# Design review: a minibinder for a Pseudomonas short-chain dehydrogenase

The binder covers a helical surface of a short-chain dehydrogenase from an unclassified Pseudomonas, where hydrophobic side chains lie alongside charged ones. All structures and outcomes here come from computer modelling, not from measurement.

Target sequence: MDYKTPSTRYIPLSNTCTQLPVVLIDSKAPLKDLHAFADLRFRQATAFLDSLAHMRPGDVDDRDLSAMASQAYALMQEGCDVNQVIERRLAESC

Starting binder, 66 residues: MKKRLDLILKEIRSAIKDYRKARKEIKKNPDLFSEEPQKASKSRRKIVKLLLELLKALEAAKKENS

The two are predicted to dock like this:
Amino acid sequence: MDYKTPSTRYIPLSNTCTQLPVVLIDSKAPLKDLHAFADLRFRQATAFLDSLAHMRPGDVDDRDLSAMASQAYALMQEGCDVNQVIERRLAESC
Amino acid sequence: MKKRLDLILKEIRSAIKDYRKARKEIKKNPDLFSEEPQKASKSRRKIVKLLLELLKALEAAKKENS
């Protein structure tokens, strides 16, 4: 029944290519877990970008560079989406 | 074009260093009233902005070559 509560519990990712969202953030998950997820996304993205940023543009095909940048962007955006859920939940608790 | 991409990548590297520094300080001293949580948030937003700029620059280059 908790999965049928009003729209405030399950928050879609902000940047999807679908008409309906398929991945939802559980805003009622423990704050520790929400924070751990967002932190993991940021660490993964920055480690990946660290490798990307040391590449010379001429050493990498533009299609590969675009794919790598898109992946890093998705990781960062997912972390930011979870951080927004945390911030909103904390503001509502005050 | 190649110079613009190189500049964007350089700025991404700098923003990553700023983020990692702020995150490290938060772990050492989790002070709610320090500037470090806001510095980390600012650095994350800058990385997102730079990635978007990089993707736009790559898309523009693709259209010129097609």

At the start, binder helix 1 lies against target F42, T46 and L49 and forms salt bridges with D39 and D50. Helix 2 covers a target stretch including L65, A69, Y73 and M76. Every change is made in the binder, and each mutant is built on and compared with the running best, initially the starting design.

## R to Q at position 23

Binder R23, in helix 1, forms a salt bridge with target D39 while resting against the like-charged target R43. With glutamine, predicted binding is weaker, so arginine stays. Q23 hydrogen-bonds to D39 but loses R43, suggesting that the salt bridge and packing outweigh any repulsion.

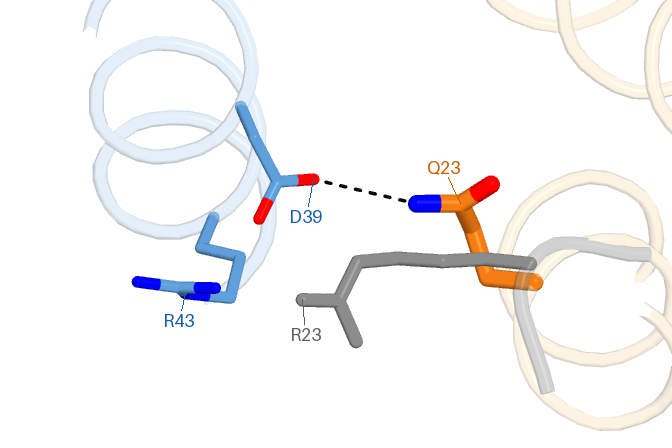
R to Q at position 23, with the old side chain gray, the new one orange, and target D39 and R43 blue. Here and below, any dashes link polar atoms that lie close in one sampled model; only those that persist from model to model count as bonds in the text.

## R to A at position 44

Binder R44, in helix 2, lies against target F42 and M76. Alanine brings a predicted gain, and this mutant becomes the running best. A44 touches only F42. Elsewhere, binder F33 reaches target L90 and binder S41 hydrogen-bonds to target E87, while binder L54 and L55 lose target A69 and Y73, respectively. Removing a long, charged side chain may let the helix settle differently.

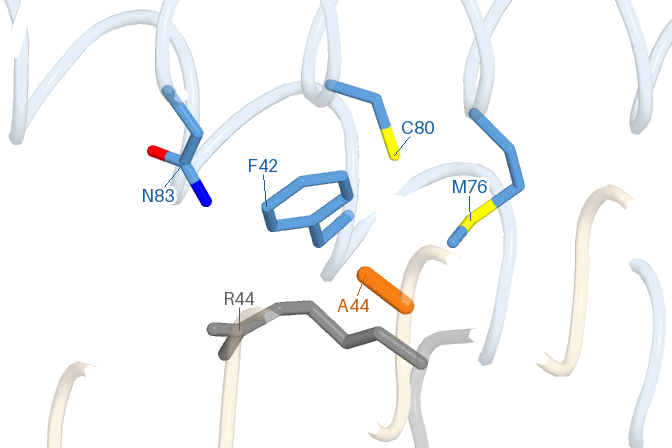
R to A at position 44, with target F42, M76, C80 and N83.

## L to K at position 52

Binder L52, in helix 2, rests on target Y73. Lysine is predicted to be harmless but is not carried forward. K52 keeps the contact, probably because its hydrocarbon stem can stand in for leucine.

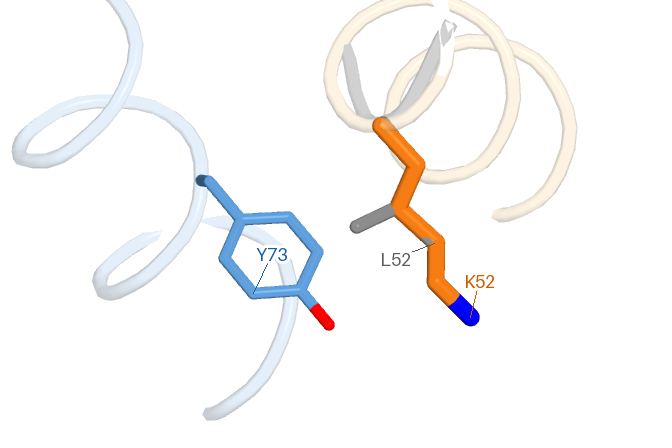
L to K at position 52, beside target Y73.

## L to F at position 51

Binder L51, in helix 2, sits among target L49, A69, A72 and Y73. Phenylalanine causes a large predicted loss and is dropped. The binder can no longer be placed reliably on the target. A plausible reason is that the rigid ring does not fit a hollow that suits leucine.

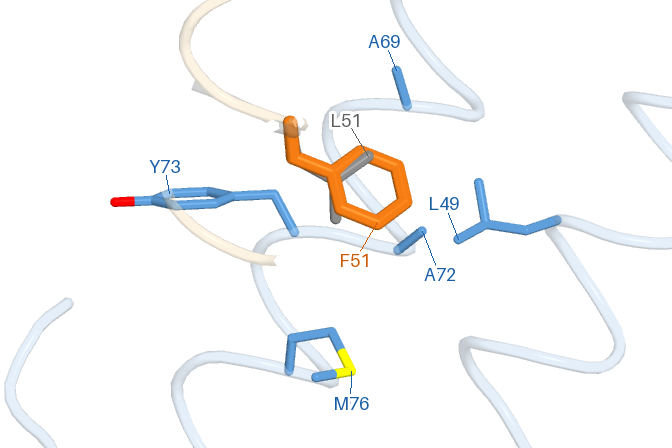
L to F at position 51, with target L49, A69, A72, Y73 and M76.

## L to Y at position 9 and A to F at position 44

Binder L9, in helix 1, has no persistent target contact, while A44 touches target F42. Predicted binding is far weaker, and neither change is kept. The modelled arrangement is too uncertain to show contacts. Crowding at position 44 is possible, but this mutant cannot separate the changes.

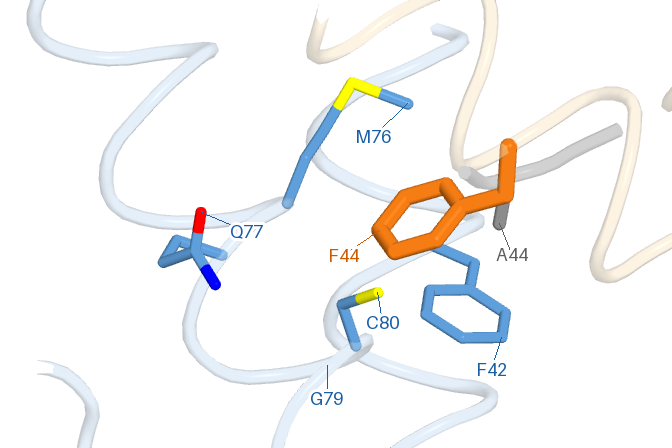
A to F at position 44, with target F42, M76 and C80 among its neighbors.

## A to Q at position 44

Binder A44, whose target partner is F42, now becomes glutamine. Predicted binding is about the same, and alanine stays. Q44 keeps F42, adds target M76 and hydrogen-bonds to target N83, but binder F33 loses target L90. A flexible, neutral side chain seems to fit, with local gains perhaps offset elsewhere.

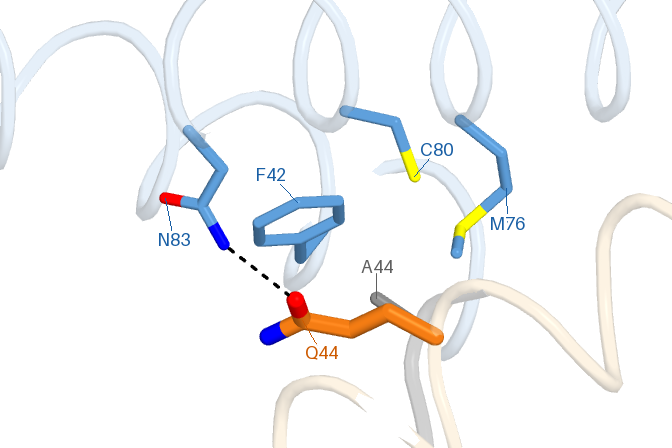
A to Q at position 44, with target F42, M76, C80 and N83.

## S to K at position 14

Binder S14, in helix 1, makes no consistent contact with the target. Lysine is predicted to be neutral and is not adopted. K14 also stays clear of the target, which probably explains the indifference.

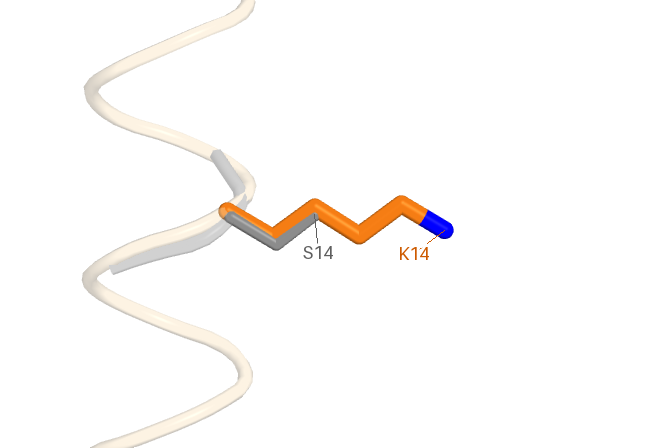
S to K at position 14, with no target residue near enough to draw.

## R to N at position 45

Binder R45, in helix 2, forms a salt bridge with target E87. Asparagine leaves predicted binding essentially unchanged, and arginine remains. N45 gives up the bridge and only grazes target C80, so this charge pair appears to contribute little.

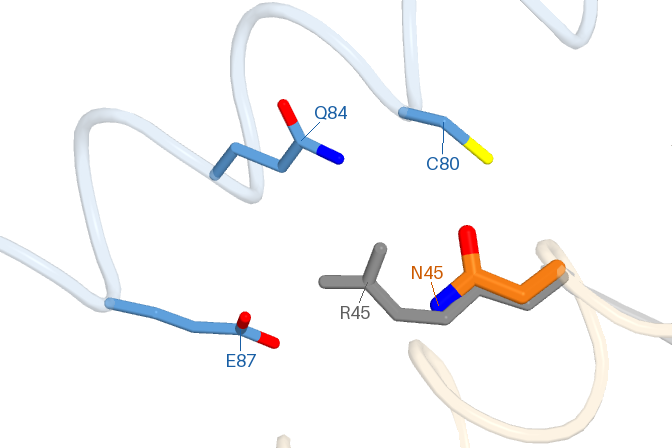
R to N at position 45, with target C80, Q84 and E87.

## L to W at position 9

Binder L9 has no regular partner on the target. Tryptophan makes predicted binding stronger and joins A44 in the running best. W9 lies against target L49, L52 and A53, its large ring apparently reaching a hydrophobic patch that leucine cannot. Binder L32 also gains target L31, while binder R20 loses a hydrogen bond to the backbone of target T46 and binder L51 loses target A69.

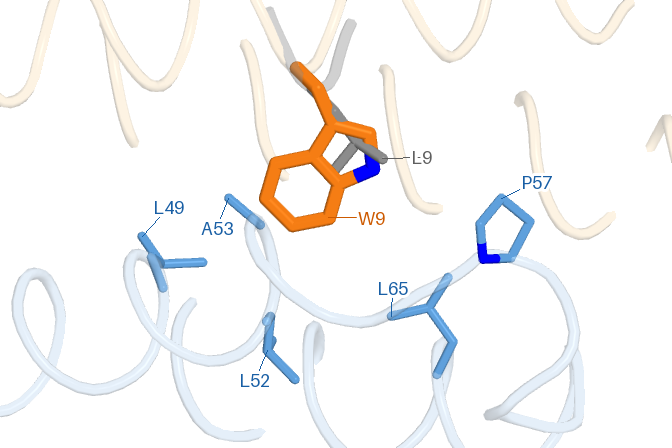
L to W at position 9, with target L49, L52, A53, P57 and L65.

## Y to H at position 19 and R to M at position 20

In helix 1, binder Y19 touches target F42 and hydrogen-bonds to target D39, while R20 forms a salt bridge with target D50. The pair is predicted to be harmful and is discarded. H19 retains only F42 and M20 has no lasting contact, although binder V48 gains target Q77. The lost polar interactions are a likely cost, but neither change can be singled out.

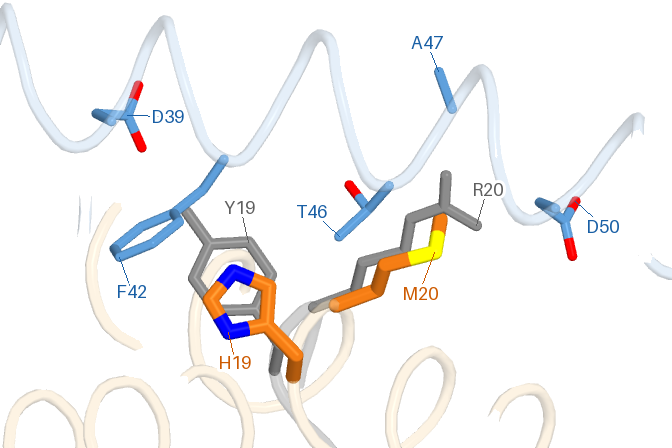
Y to H at position 19 and R to M at position 20, with target D39, F42, T46, A47 and D50.

## I to K at position 26

Binder I26, in helix 1, only brushes target H35. Lysine gives a predicted loss, so isoleucine stays. K26 meets H35 just as lightly, but binder L32 loses target L31. A charge here may unsettle the neighboring binder loop.

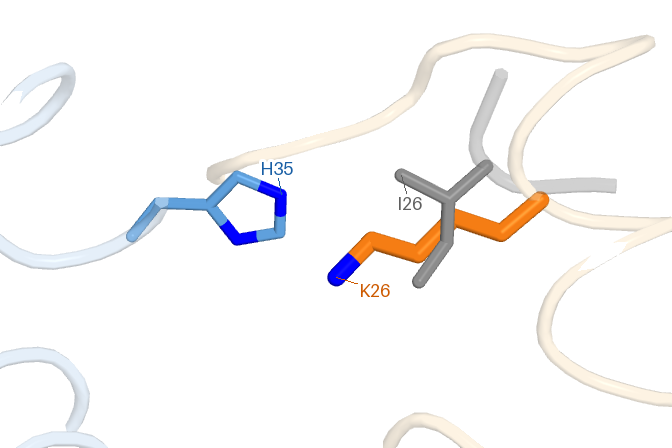
I to K at position 26, beside target H35.

## P to F at position 37 and V to L at position 48

In helix 2, binder P37 has no sustained target contact, and V48 touches target Y73 and M76. Together the changes are predicted to be helpful, and both enter the running best. F37 nestles among target H35, N83, I86, E87 and L90, while L48 adds target Q77 and C80 to valine's contacts. Binder L55 regains target Y73, and binder Y19 loses its hydrogen bond to target D39. Broader packing probably explains the gain, though each change's share is unknown.

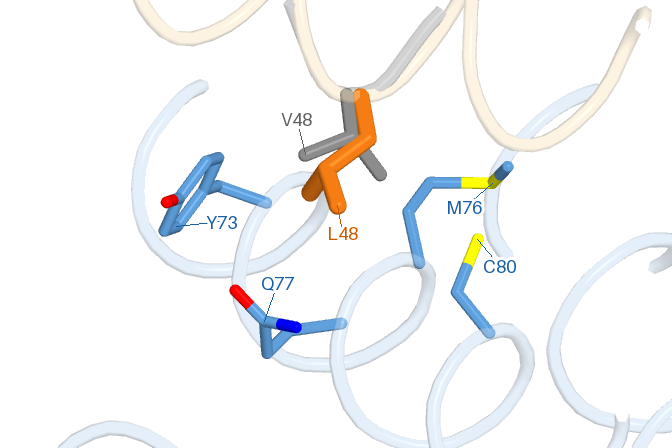
V to L at position 48, with target Y73, M76, Q77 and C80.

## I to L at position 26

Binder I26 still skims target H35. With leucine, predicted binding holds level, and the running best stands. L26 makes the same marginal contact, suggesting that either hydrophobic shape serves.

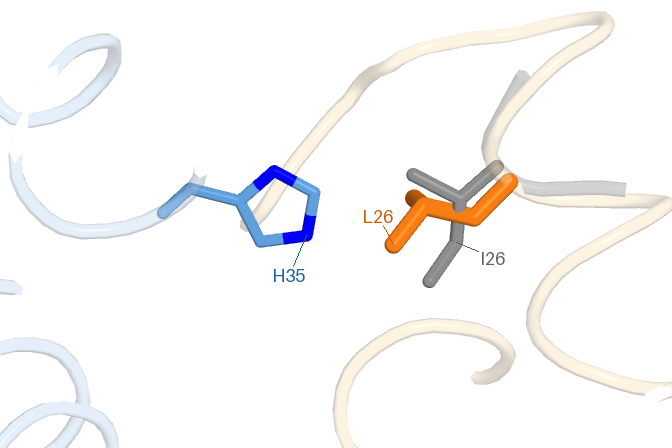
I to L at position 26, beside target H35.

## L to K at position 52 and A to Y at position 61

Binder L52 touches target Y73, while A61, further along helix 2, has no stable target partner. There is no clear predicted gain or loss, and neither change is kept. K52 holds Y73 and Y61 reaches target D62. An aromatic ring against a charged side chain may offer little.

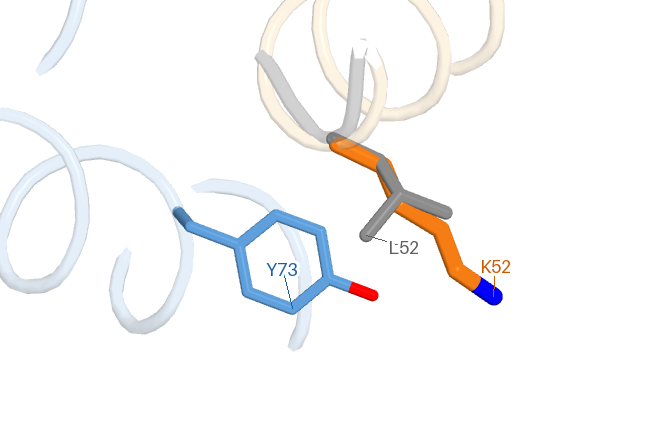
L to K at position 52, with target Y73.

## I to L at position 26 and A to Y at position 61

Binder I26 is in faint contact with target H35, and A61 does not consistently meet the target. The combination is predicted to be harmless but is not adopted. L26 now rests against H35 and Y61 against target D62, so these added contacts appear to be worth little.

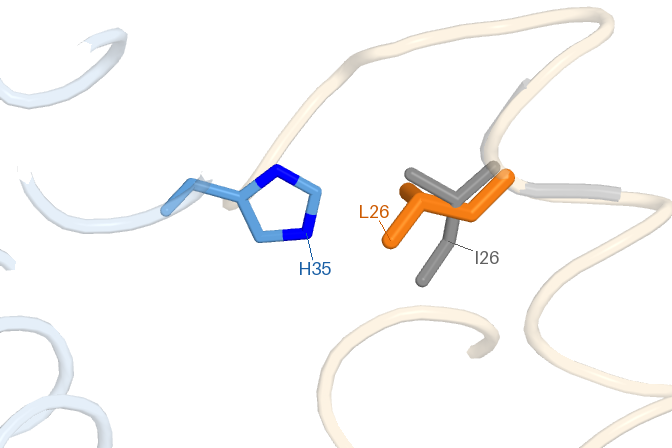
I to L at position 26, with target H35.

## Y to F at position 19

Binder Y19 leans on target F42, without a hydrogen bond to target D39 in the running best. Predicted binding is much the same with phenylalanine, and tyrosine stays. F19 preserves the F42 contact, suggesting that the hydroxyl is dispensable in this design.

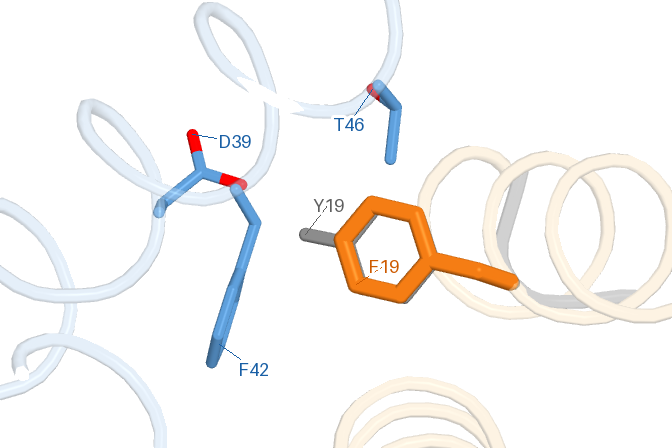
Y to F at position 19, with target D39, F42 and T46.

## A to Y at position 44

Binder A44 sits against target F42. Tyrosine brings a large predicted loss and is rejected. Y44 touches target F42, C80 and N83, and binder Y19 regains target T46 and its hydrogen bond to target D39. These added contacts do not explain the loss. A rigid ring may strain a tight junction, which would fit the tolerance of flexible glutamine and the loss in the mutant carrying F44.

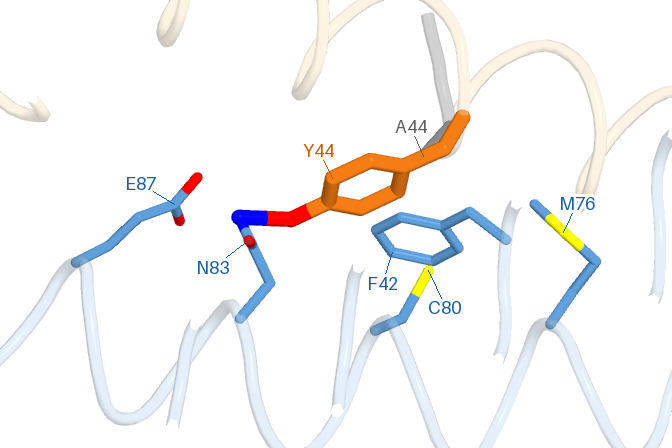
A to Y at position 44, with target F42, M76, C80, N83 and E87.

## The overall best: W9, F37, A44 and L48

The best design carries L to W at position 9, P to F at position 37, R to A at position 44 and V to L at position 48. Its predicted binding is far stronger than the starting design's, and its interface is modelled with confidence.

Final binder: MKKRLDLIWKEIRSAIKDYRKARKEIKKNPDLFSEEFQKASKSARKILKLLLELLKALEAAKKENS

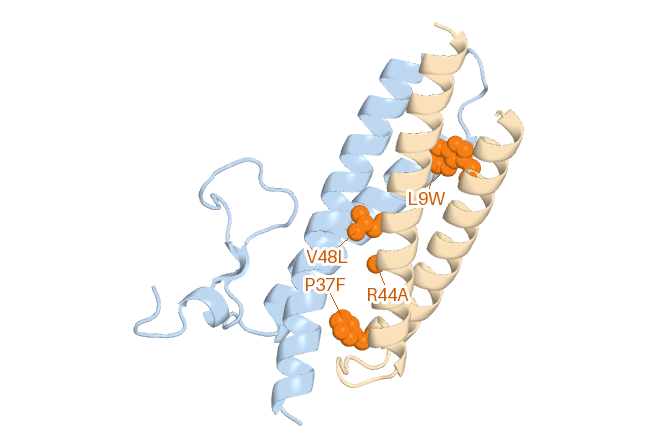
The whole final complex, with the target pale blue, the binder pale orange and the side chains that differ from the start as orange spheres.

## What this target wants from a binder

The predictions favor hydrophobic side chains sized to each site. On helix 1, that means tryptophan at position 9 against target L49, L52 and A53, and tyrosine or phenylalanine at position 19 against target F42. On helix 2, they favor leucine at position 51, a small or flexible neutral residue at position 44, and F37 with L48, tested only together. Binder I16, I47, L55 and L58 and loop residues L32 and F33 complete the modelled hydrophobic face but remain untested.

Among charges, the predictions support binder R23 opposite target D39 and, less certainly, binder R20 opposite target D50. Binder positions 14, 45, 52 and 61 tolerate the changes tried. The predictions argue against lysine at binder position 26 and, most strongly, against aromatic rings at positions 44 and 51.